Client: My target is a DUF493 domain-containing protein from Helicobacter. What chemical problem does the site pose for a nanobody?

Consultant: It mixes greasy and polar surfaces. Phenylalanine, isoleucine, methionine and leucine side chains lie among lysines, an arginine and backbone groups, so a binder has to cover hydrocarbon without stranding charges or hydrogen-bonding partners. All structures and binding effects here come from computation, with nothing measured in a laboratory.

Client: Here is the target: MQEIEGKPQIDYPTQWEYRIIGKDKKELEEIVKGIFPSSYTLKDGNTSHGGKFVSIVVSTEVASEEERNELFAKLKNHPHISMVL

And here is the starting nanobody: QVQLQESGGGLVQPGGSLRLSCAASGLISNPYLMSWYRQAPGKERELVATTSDNGGKTQYADSVKGRFTISRDNAKNTVSLQMNSLKPEDTAVYYCNLLRAVGYYLVDYWGQGTQVTVSS

Predicted structure:
Amino acid sequence: MQEIEGKPQIDYPTQWEYRIIGKDKKELEEIVKGIFPSSYTLKDGNTSHGGKFVSIVVSTEVASEEERNELFAKLKNHPHISMVL
Amino acid sequence: QVQLQESGGGLVQPGGSLRLSCAASGLISNPYLMSWYRQAPGKERELVATTSDNGGKTQYADSVKGRFTISRDNAKNTVSLQMNSLKPEDTAVYYCNLLRAVGYYLVDYWGQGTQVTVSS
Repeated sequence: MQEIEGKPQIDYPTQWEYRIIGKDKKELEEIVKGIFPSSYTLKDGNTSHGGKFVSIVVSTEVASEEERNELFAKLKNHPHISMVL
Repeated sequence: QVQLQESGGGLVQPGGSLRLSCAASGLISNPYLMSWYRQAPGKERELVATTSDNGGKTQYADSVKGRFTISRDNAKNTVSLQMNSLKPEDTAVYYCNLLRAVGYYLVDYWGQGTQVTVSS
């Protein structure tokens, strides 16, 4: 079960953001390039206090809840992504 | 306020084993990473092991692979580090770390540390 929808109705297509955390910014960017369709934007996040974890924010248009959840699952399951929000 | 408490450190002979534990309290919700770091005298703090928010993905420093195992019990908000085949170079203060995102920021929480000494 991907998500509990205690929620307002979402009209698709819509912009959706994912925040992903890992150990290397360039590696995260390459992972996103391999998972997302060609149309997405990236924003830098920050590093952790110890400098060992970084985040980036990926924004893309999603055509449906199914696509939104599929992208989340691909990110969540990637071995070098430590956390997806 | 998130608080972390390590336990399980001590003095052990080379080749021995120890199990560190870290309990987190004051958590409100949702995904966070838990990790173990260590700092030897005169050296910078280094990441030893980390586990994903559900415990299914783990990563280790090369120097401890095959010897250390990180595990996580989300029902108890604890993380453990099983340390086997200990070597003198593993001597350090071991720190539990919890990492969560707050907005665009990554926020770390640190325990006080527990001393591990491997003495020949």

How do they meet?

Consultant: Numbering runs sequentially along each chain, without an antibody scheme. The binder's L33, L47, T50, L99 and L106 surround the target's F53. CDR3 follows the target from N46 to H49, CDR1 reaches its M83 and L85, and CDR2 meets its K23 and the region around K76. Every substitution is in the binder, and each candidate is compared with the running best.

Client: What happens with Q59W, A101I and Y105N?

Consultant: Together they are expected to help, giving a new running best. In CDR3, alanine 101 only grazes the target's R19 and L85, whereas isoleucine rests against both and I21. In CDR2, W59 keeps contact with the target's K23 but gives up glutamine's hydrogen bond. N105 makes less contact with the target's N46 than tyrosine does, and the binder's Y104 loses its backbone bond to R19. Extra hydrophobic coverage may outweigh these losses, though no substitution is isolated.

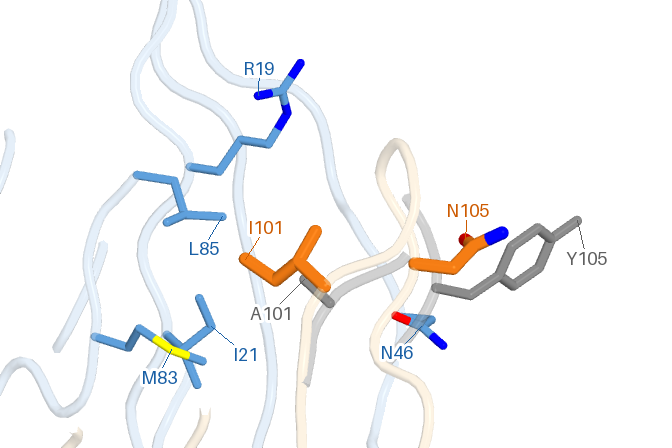
A101I and Y105N near the target's R19, I21, N46, M83 and L85, with old side chains gray, new ones orange and target residues blue. Dashes in these pictures mark polar contacts in a single prediction; the description keeps to bonds found in a majority of the models.

Client: And L106F, in CDR3?

Consultant: That is expected to hurt. Leucine nestles among the target's I21, N46, S48, F53, V54 and S55, bonding to N46 through its backbone. Phenylalanine keeps those neighbours and adds T47, but the backbone bond passes to the binder's Y104, and its D108 stops resting against the target's S48 and H49. The ring probably pushes the loop out of position.

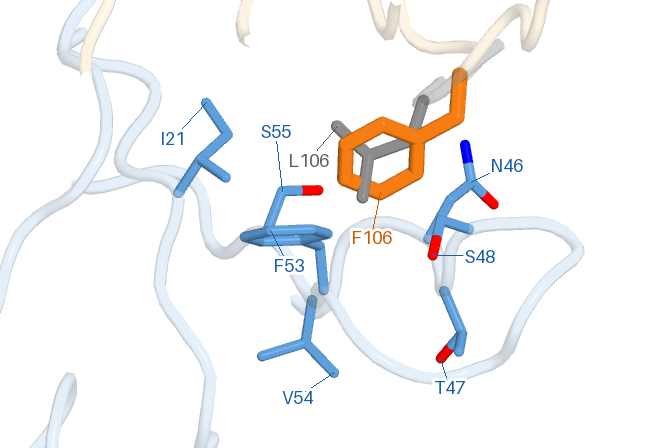
L106F among the target's I21, N46, T47, S48, F53, V54 and S55.

Client: How does a candidate with S52F, G103N and L106S fare?

Consultant: It is expected to hurt badly, and the prediction cannot place it reliably. In the running best, S52 of CDR2 brushes the target's S82, and G103 of CDR3 makes a backbone bond to its R19. Serine would leave much of L106's hydrophobic niche empty, a plausible cause, although added bulk at 52 or 103 could also matter.

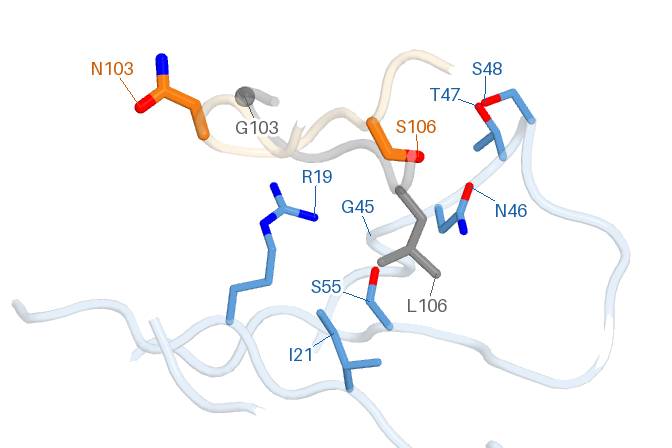
L106S and G103N with the target's R19, I21, N46, S48 and S55.

Client: What about P31F with R100S?

Consultant: The pair is expected to hurt, with no dependable binding arrangement emerging. P31 of CDR1 lies against the target's M83 and L85, while R100 of CDR3 only skims M83. Phenylalanine suits such neighbours chemically but may not fit there, and I cannot separate its effect from the serine's.

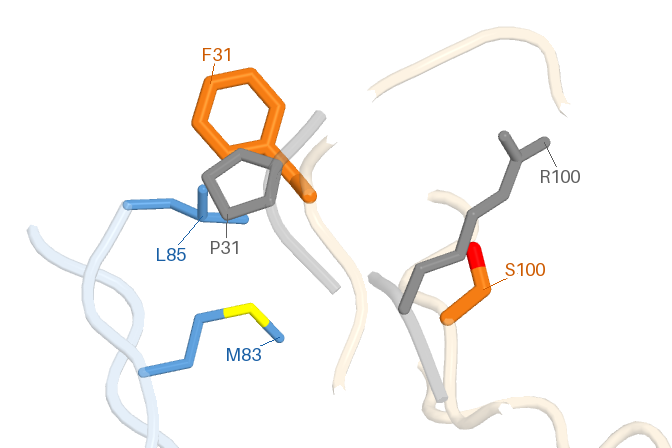
P31F and R100S beside the target's M83 and L85.

Client: Suppose I combine P31S, L33Y and Y104H.

Consultant: Expect that to hurt severely; where it would sit is uncertain. L33 of CDR1 touches the target's F53, S82 and M83, and tyrosine might crowd that largely greasy spot. The candidate also replaces P31 and Y104, which in the running best hydrogen-bonds to the target's E17 and leans on R19 and V57.

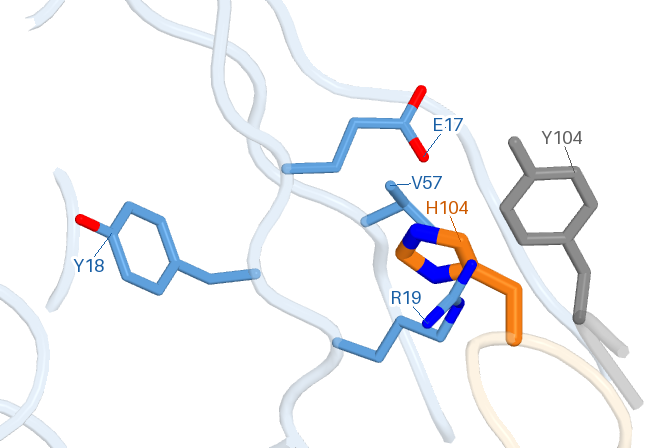
Y104H, laid onto the earlier design's pose, near the target's E17, Y18, R19 and V57.

Client: And P31H, K57Q and Y104P?

Consultant: These are expected to hurt greatly, without a trustworthy model of the complex. K57 of CDR2 hydrogen-bonds to the target's backbone at K76, H78 and I81 and touches P79. Lysine's charged tip suits backbone carbonyls, and shorter, neutral glutamine may serve them poorly. Proline could also distort CDR3, so the cause stays open.

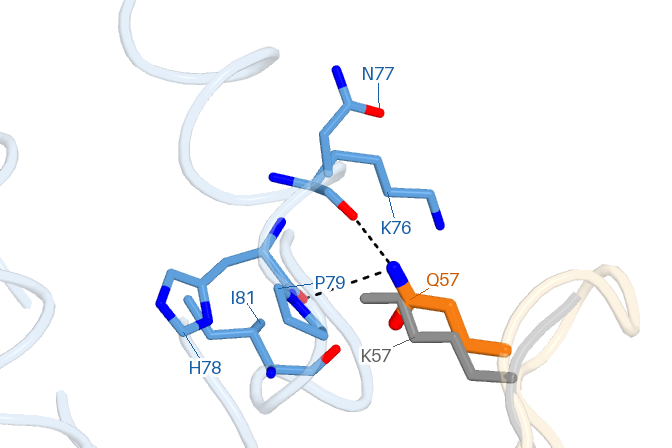
K57Q beside the target's K76, N77, H78, P79 and I81.

Client: What does L106Y do alone?

Consultant: It is expected to hurt a great deal, leaving no reliable placement. As with phenylalanine, I infer that a ring fits leucine's niche beside the target's I21 and F53 poorly, and tyrosine adds a hydroxyl that needs a partner.

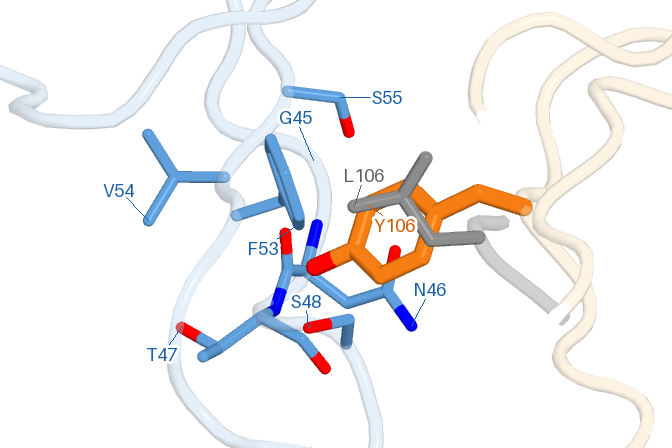
L106Y, laid onto the earlier design's pose, among the target's N46, S48, F53, V54 and S55.

Client: How about L33K and T50F?

Consultant: This candidate is expected to hurt heavily, and its docking is unresolved. The binder's L33 and T50, the latter in CDR2, both touch the target's F53. Either a charge or a bulky ring could disrupt that close hydrophobic fit.

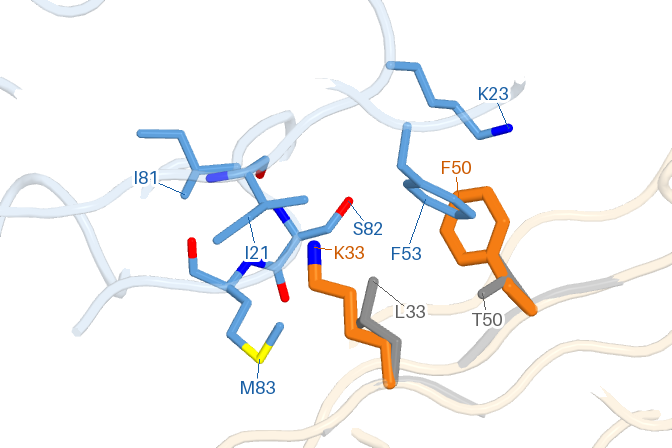
L33K and T50F, laid onto the earlier design's pose, near the target's I21, F53, S82 and M83.

Client: What about N54D, in CDR2?

Consultant: That substitution is expected to help, and it joins the running best. Asparagine has no steady target contact, while aspartate just reaches the target's K76. The contact is light, but the shape hardly changes, so attraction to the lysine is a reasonable explanation.

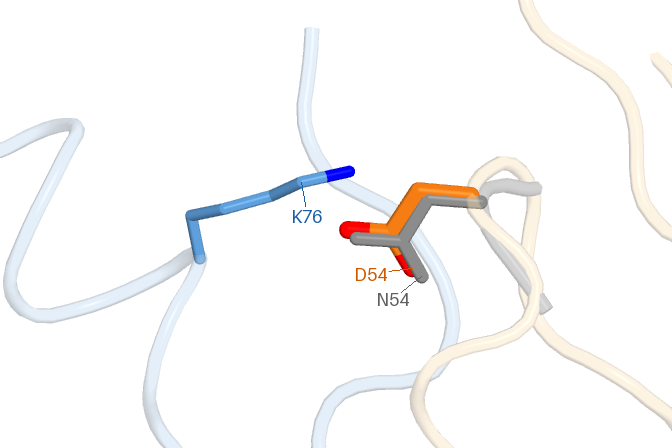
N54D near the target's K76.

Client: Next comes P31D with D53N.

Consultant: They are expected to help, and both are carried forward. D31 keeps proline's contact with the target's L85 but leaves M83. In CDR2, position 53 trades its salt bridge with the target's K76 for contact with M83, which the binder's S52 now meets too. Meanwhile the binder's K57, I101 and Y104 lose touch with P79, L85 and E17 respectively. These contacts do not readily explain the gain.

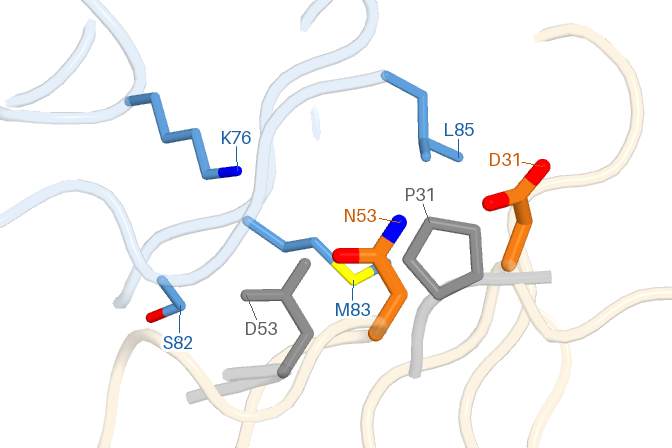
P31D and D53N with the target's K76, S82, M83 and L85.

Client: What follows from K57R, L99D and Y104W?

Consultant: They are expected to hurt considerably. R57 bonds to the target's backbone at K76 and N77, losing lysine's links to H78 and I81. In CDR3, D99 hydrogen-bonds to the target's S48 but abandons leucine's contact with F53. W104 rests on the target's R19, giving up K43, V57 and the backbone bond to S55 that tyrosine has by now. The binder's L47 and S52 also lose contacts. Any of these changes could contribute.

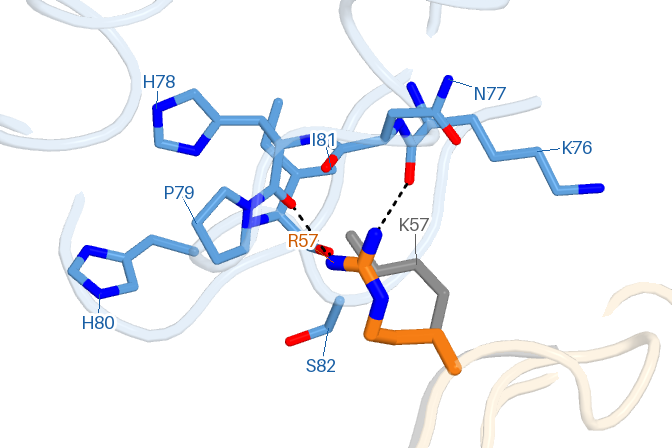
K57R beside the target's K76, N77, H78, P79 and I81.

Client: And S35R with N105G?

Consultant: Expect them to hurt sharply, with no credible bound position. S35 of CDR1 sits just at the edge of the target's F53, where arginine may lack room. Glycine removes the side chain that now lies against the target's N46 and may loosen CDR3.

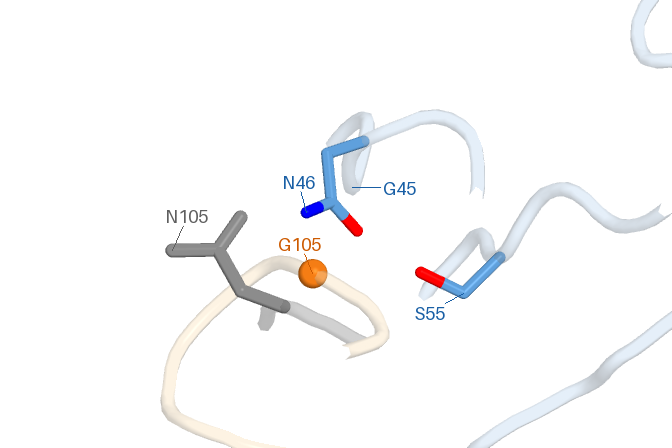
N105G, laid onto the earlier design's pose, near the target's G45, N46 and S55.

Client: What if the candidate carries N53A and D108T?

Consultant: It is expected to hurt substantially, and its placement is doubtful. The binder's N53 touches the target's M83, while D108 of CDR3 lies against its S48 and H49 and bonds to the H49 backbone. Shorter, uncharged threonine may miss that bond, although alanine's reduced reach could matter too.

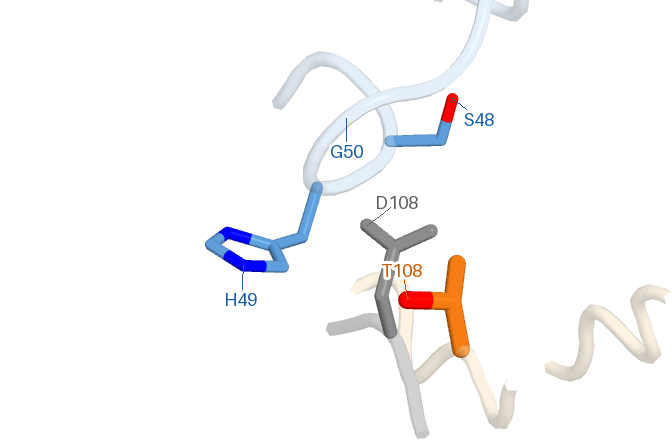
D108T beside the target's S48, H49 and G50.

Client: How do D31T and S52A compare?

Consultant: They are expected to hurt markedly. T31 still meets the target's L85, but A52 leaves M83 and merely brushes S82, and the binder's N53 loses M83 too. New contacts from its I101 to L85 and its L106 to N46 apparently do not compensate. Uncovering the methionine may be the cost, though losing the charge at 31 could contribute.

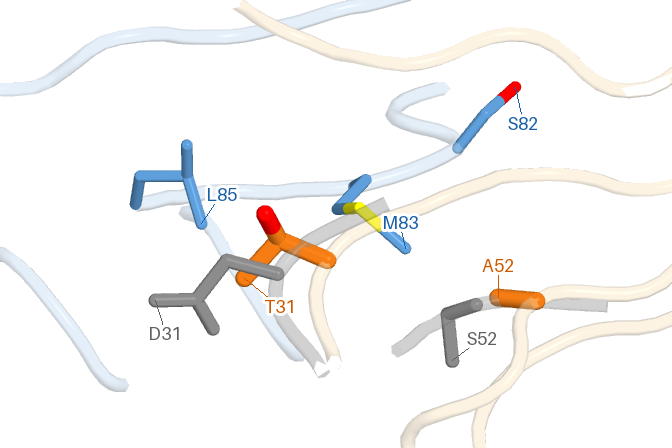
D31T and S52A near the target's S82, M83 and L85.

Client: And D108N by itself?

Consultant: It is expected to hurt a lot. Asparagine loses the bond to the target's H49 backbone and only grazes S48, H49 and G51. The binder's S52, L99 and Y104 also lose contacts, although its framework Y37 gains a bond to the target's K52 backbone. Since the shapes are so similar, I infer that the carboxylate holds this end of the loop in place.

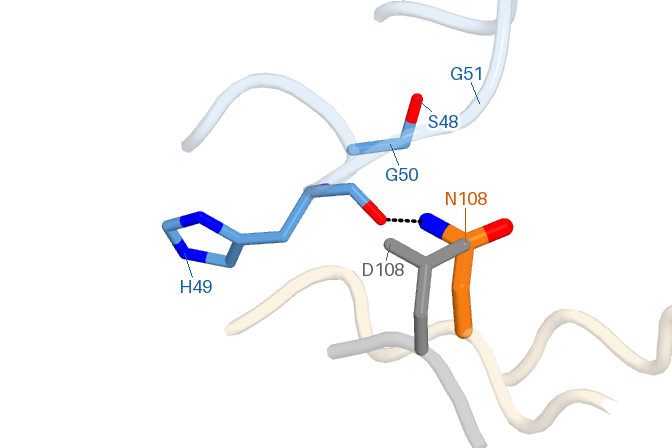
D108N with the target's S48, H49, G50 and G51.

Client: What about S35W, W59D and I101F?

Consultant: The combination is expected to hurt strongly. W35 presses against the target's F53, F101 adds S55, M83 and L85 to isoleucine's R19 and I21, and Y104 regains its bond to the target's E17. However, D59 scarcely reaches the target's K23, the binder's L33 loses F53, and its Y37 and L47 lose K52. The new rings may prop the surfaces apart.

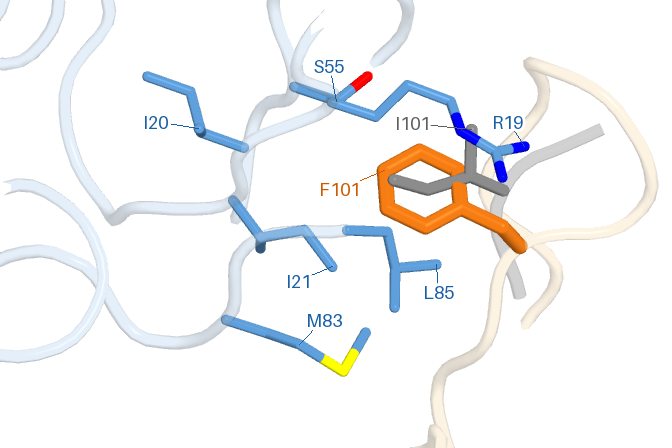
I101F among the target's R19, I21, S55, M83 and L85.

Client: And G56S with Y104S?

Consultant: Those are expected to help and enter the running best. S104 gives up tyrosine's contact with the target's V57, keeps K43 and the backbone bond to S55, and adds a hydrogen bond to the D44 backbone. A small hydroxyl side chain plausibly suits this strand. In CDR2, S56 lightly meets the target's K76, where glycine makes no steady contact, and the binder's K57 gains S82, so either substitution may be responsible.

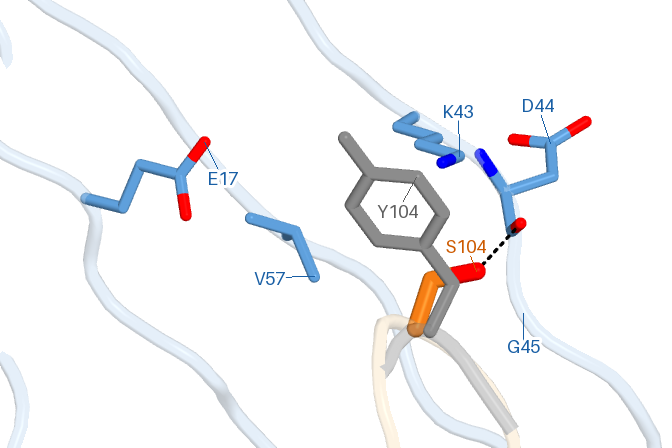
Y104S near the target's E17, K43, D44, G45 and V57.

Client: Which design is best overall?

Consultant: That last candidate, carrying P31D, D53N, N54D, G56S, Q59W, A101I, Y104S and Y105N. Its predicted binding is far better than the start's, with a confidently modelled interface in which D54 forms a salt bridge to the target's K76.

Its sequence is: QVQLQESGGGLVQPGGSLRLSCAASGLISNDYLMSWYRQAPGKERELVATTSNDGSKTWYADSVKGRFTISRDNAKNTVSLQMNSLKPEDTAVYYCNLLRIVGSNLVDYWGQGTQVTVSS

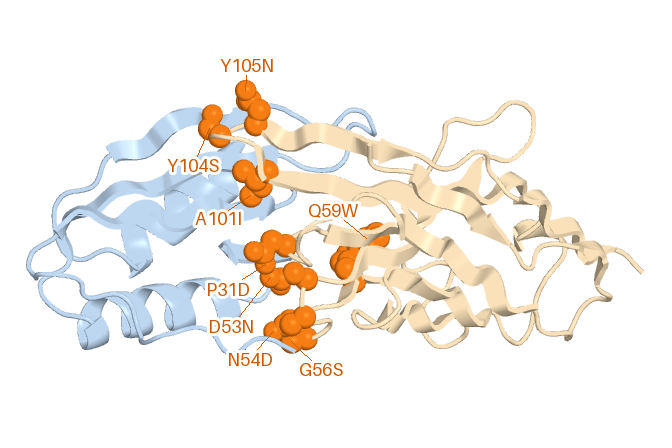
The whole final complex, target pale blue and binder pale orange, with side chains that differ from the start as orange spheres.

Client: So what does this target want from a binder?

Consultant: The predictions favor a close, mostly aliphatic fit around the target's F53, supplied by the binder's L33, L47, T50, L99 and L106, with I101 covering the target's I21 and R19. Around that they favor well-placed polar groups: aspartate at binder position 108 for the H49 backbone, aspartate at 54 for K76, and lysine at 57 for the backbone at K76, H78 and I81. The favored design also keeps S52 and N53 against the target's M83, W59 against K23, and small residues at 103 to 105 bonding to R19, D44, N46 and S55.

Single substitutions give the clearest evidence, favoring the acid at 54 and arguing against rings at 106 or an amide at 108. Bulk at 35 and 50 and charges at 33 and 99 also look unfavorable, but those warnings are less certain because each comes with other substitutions.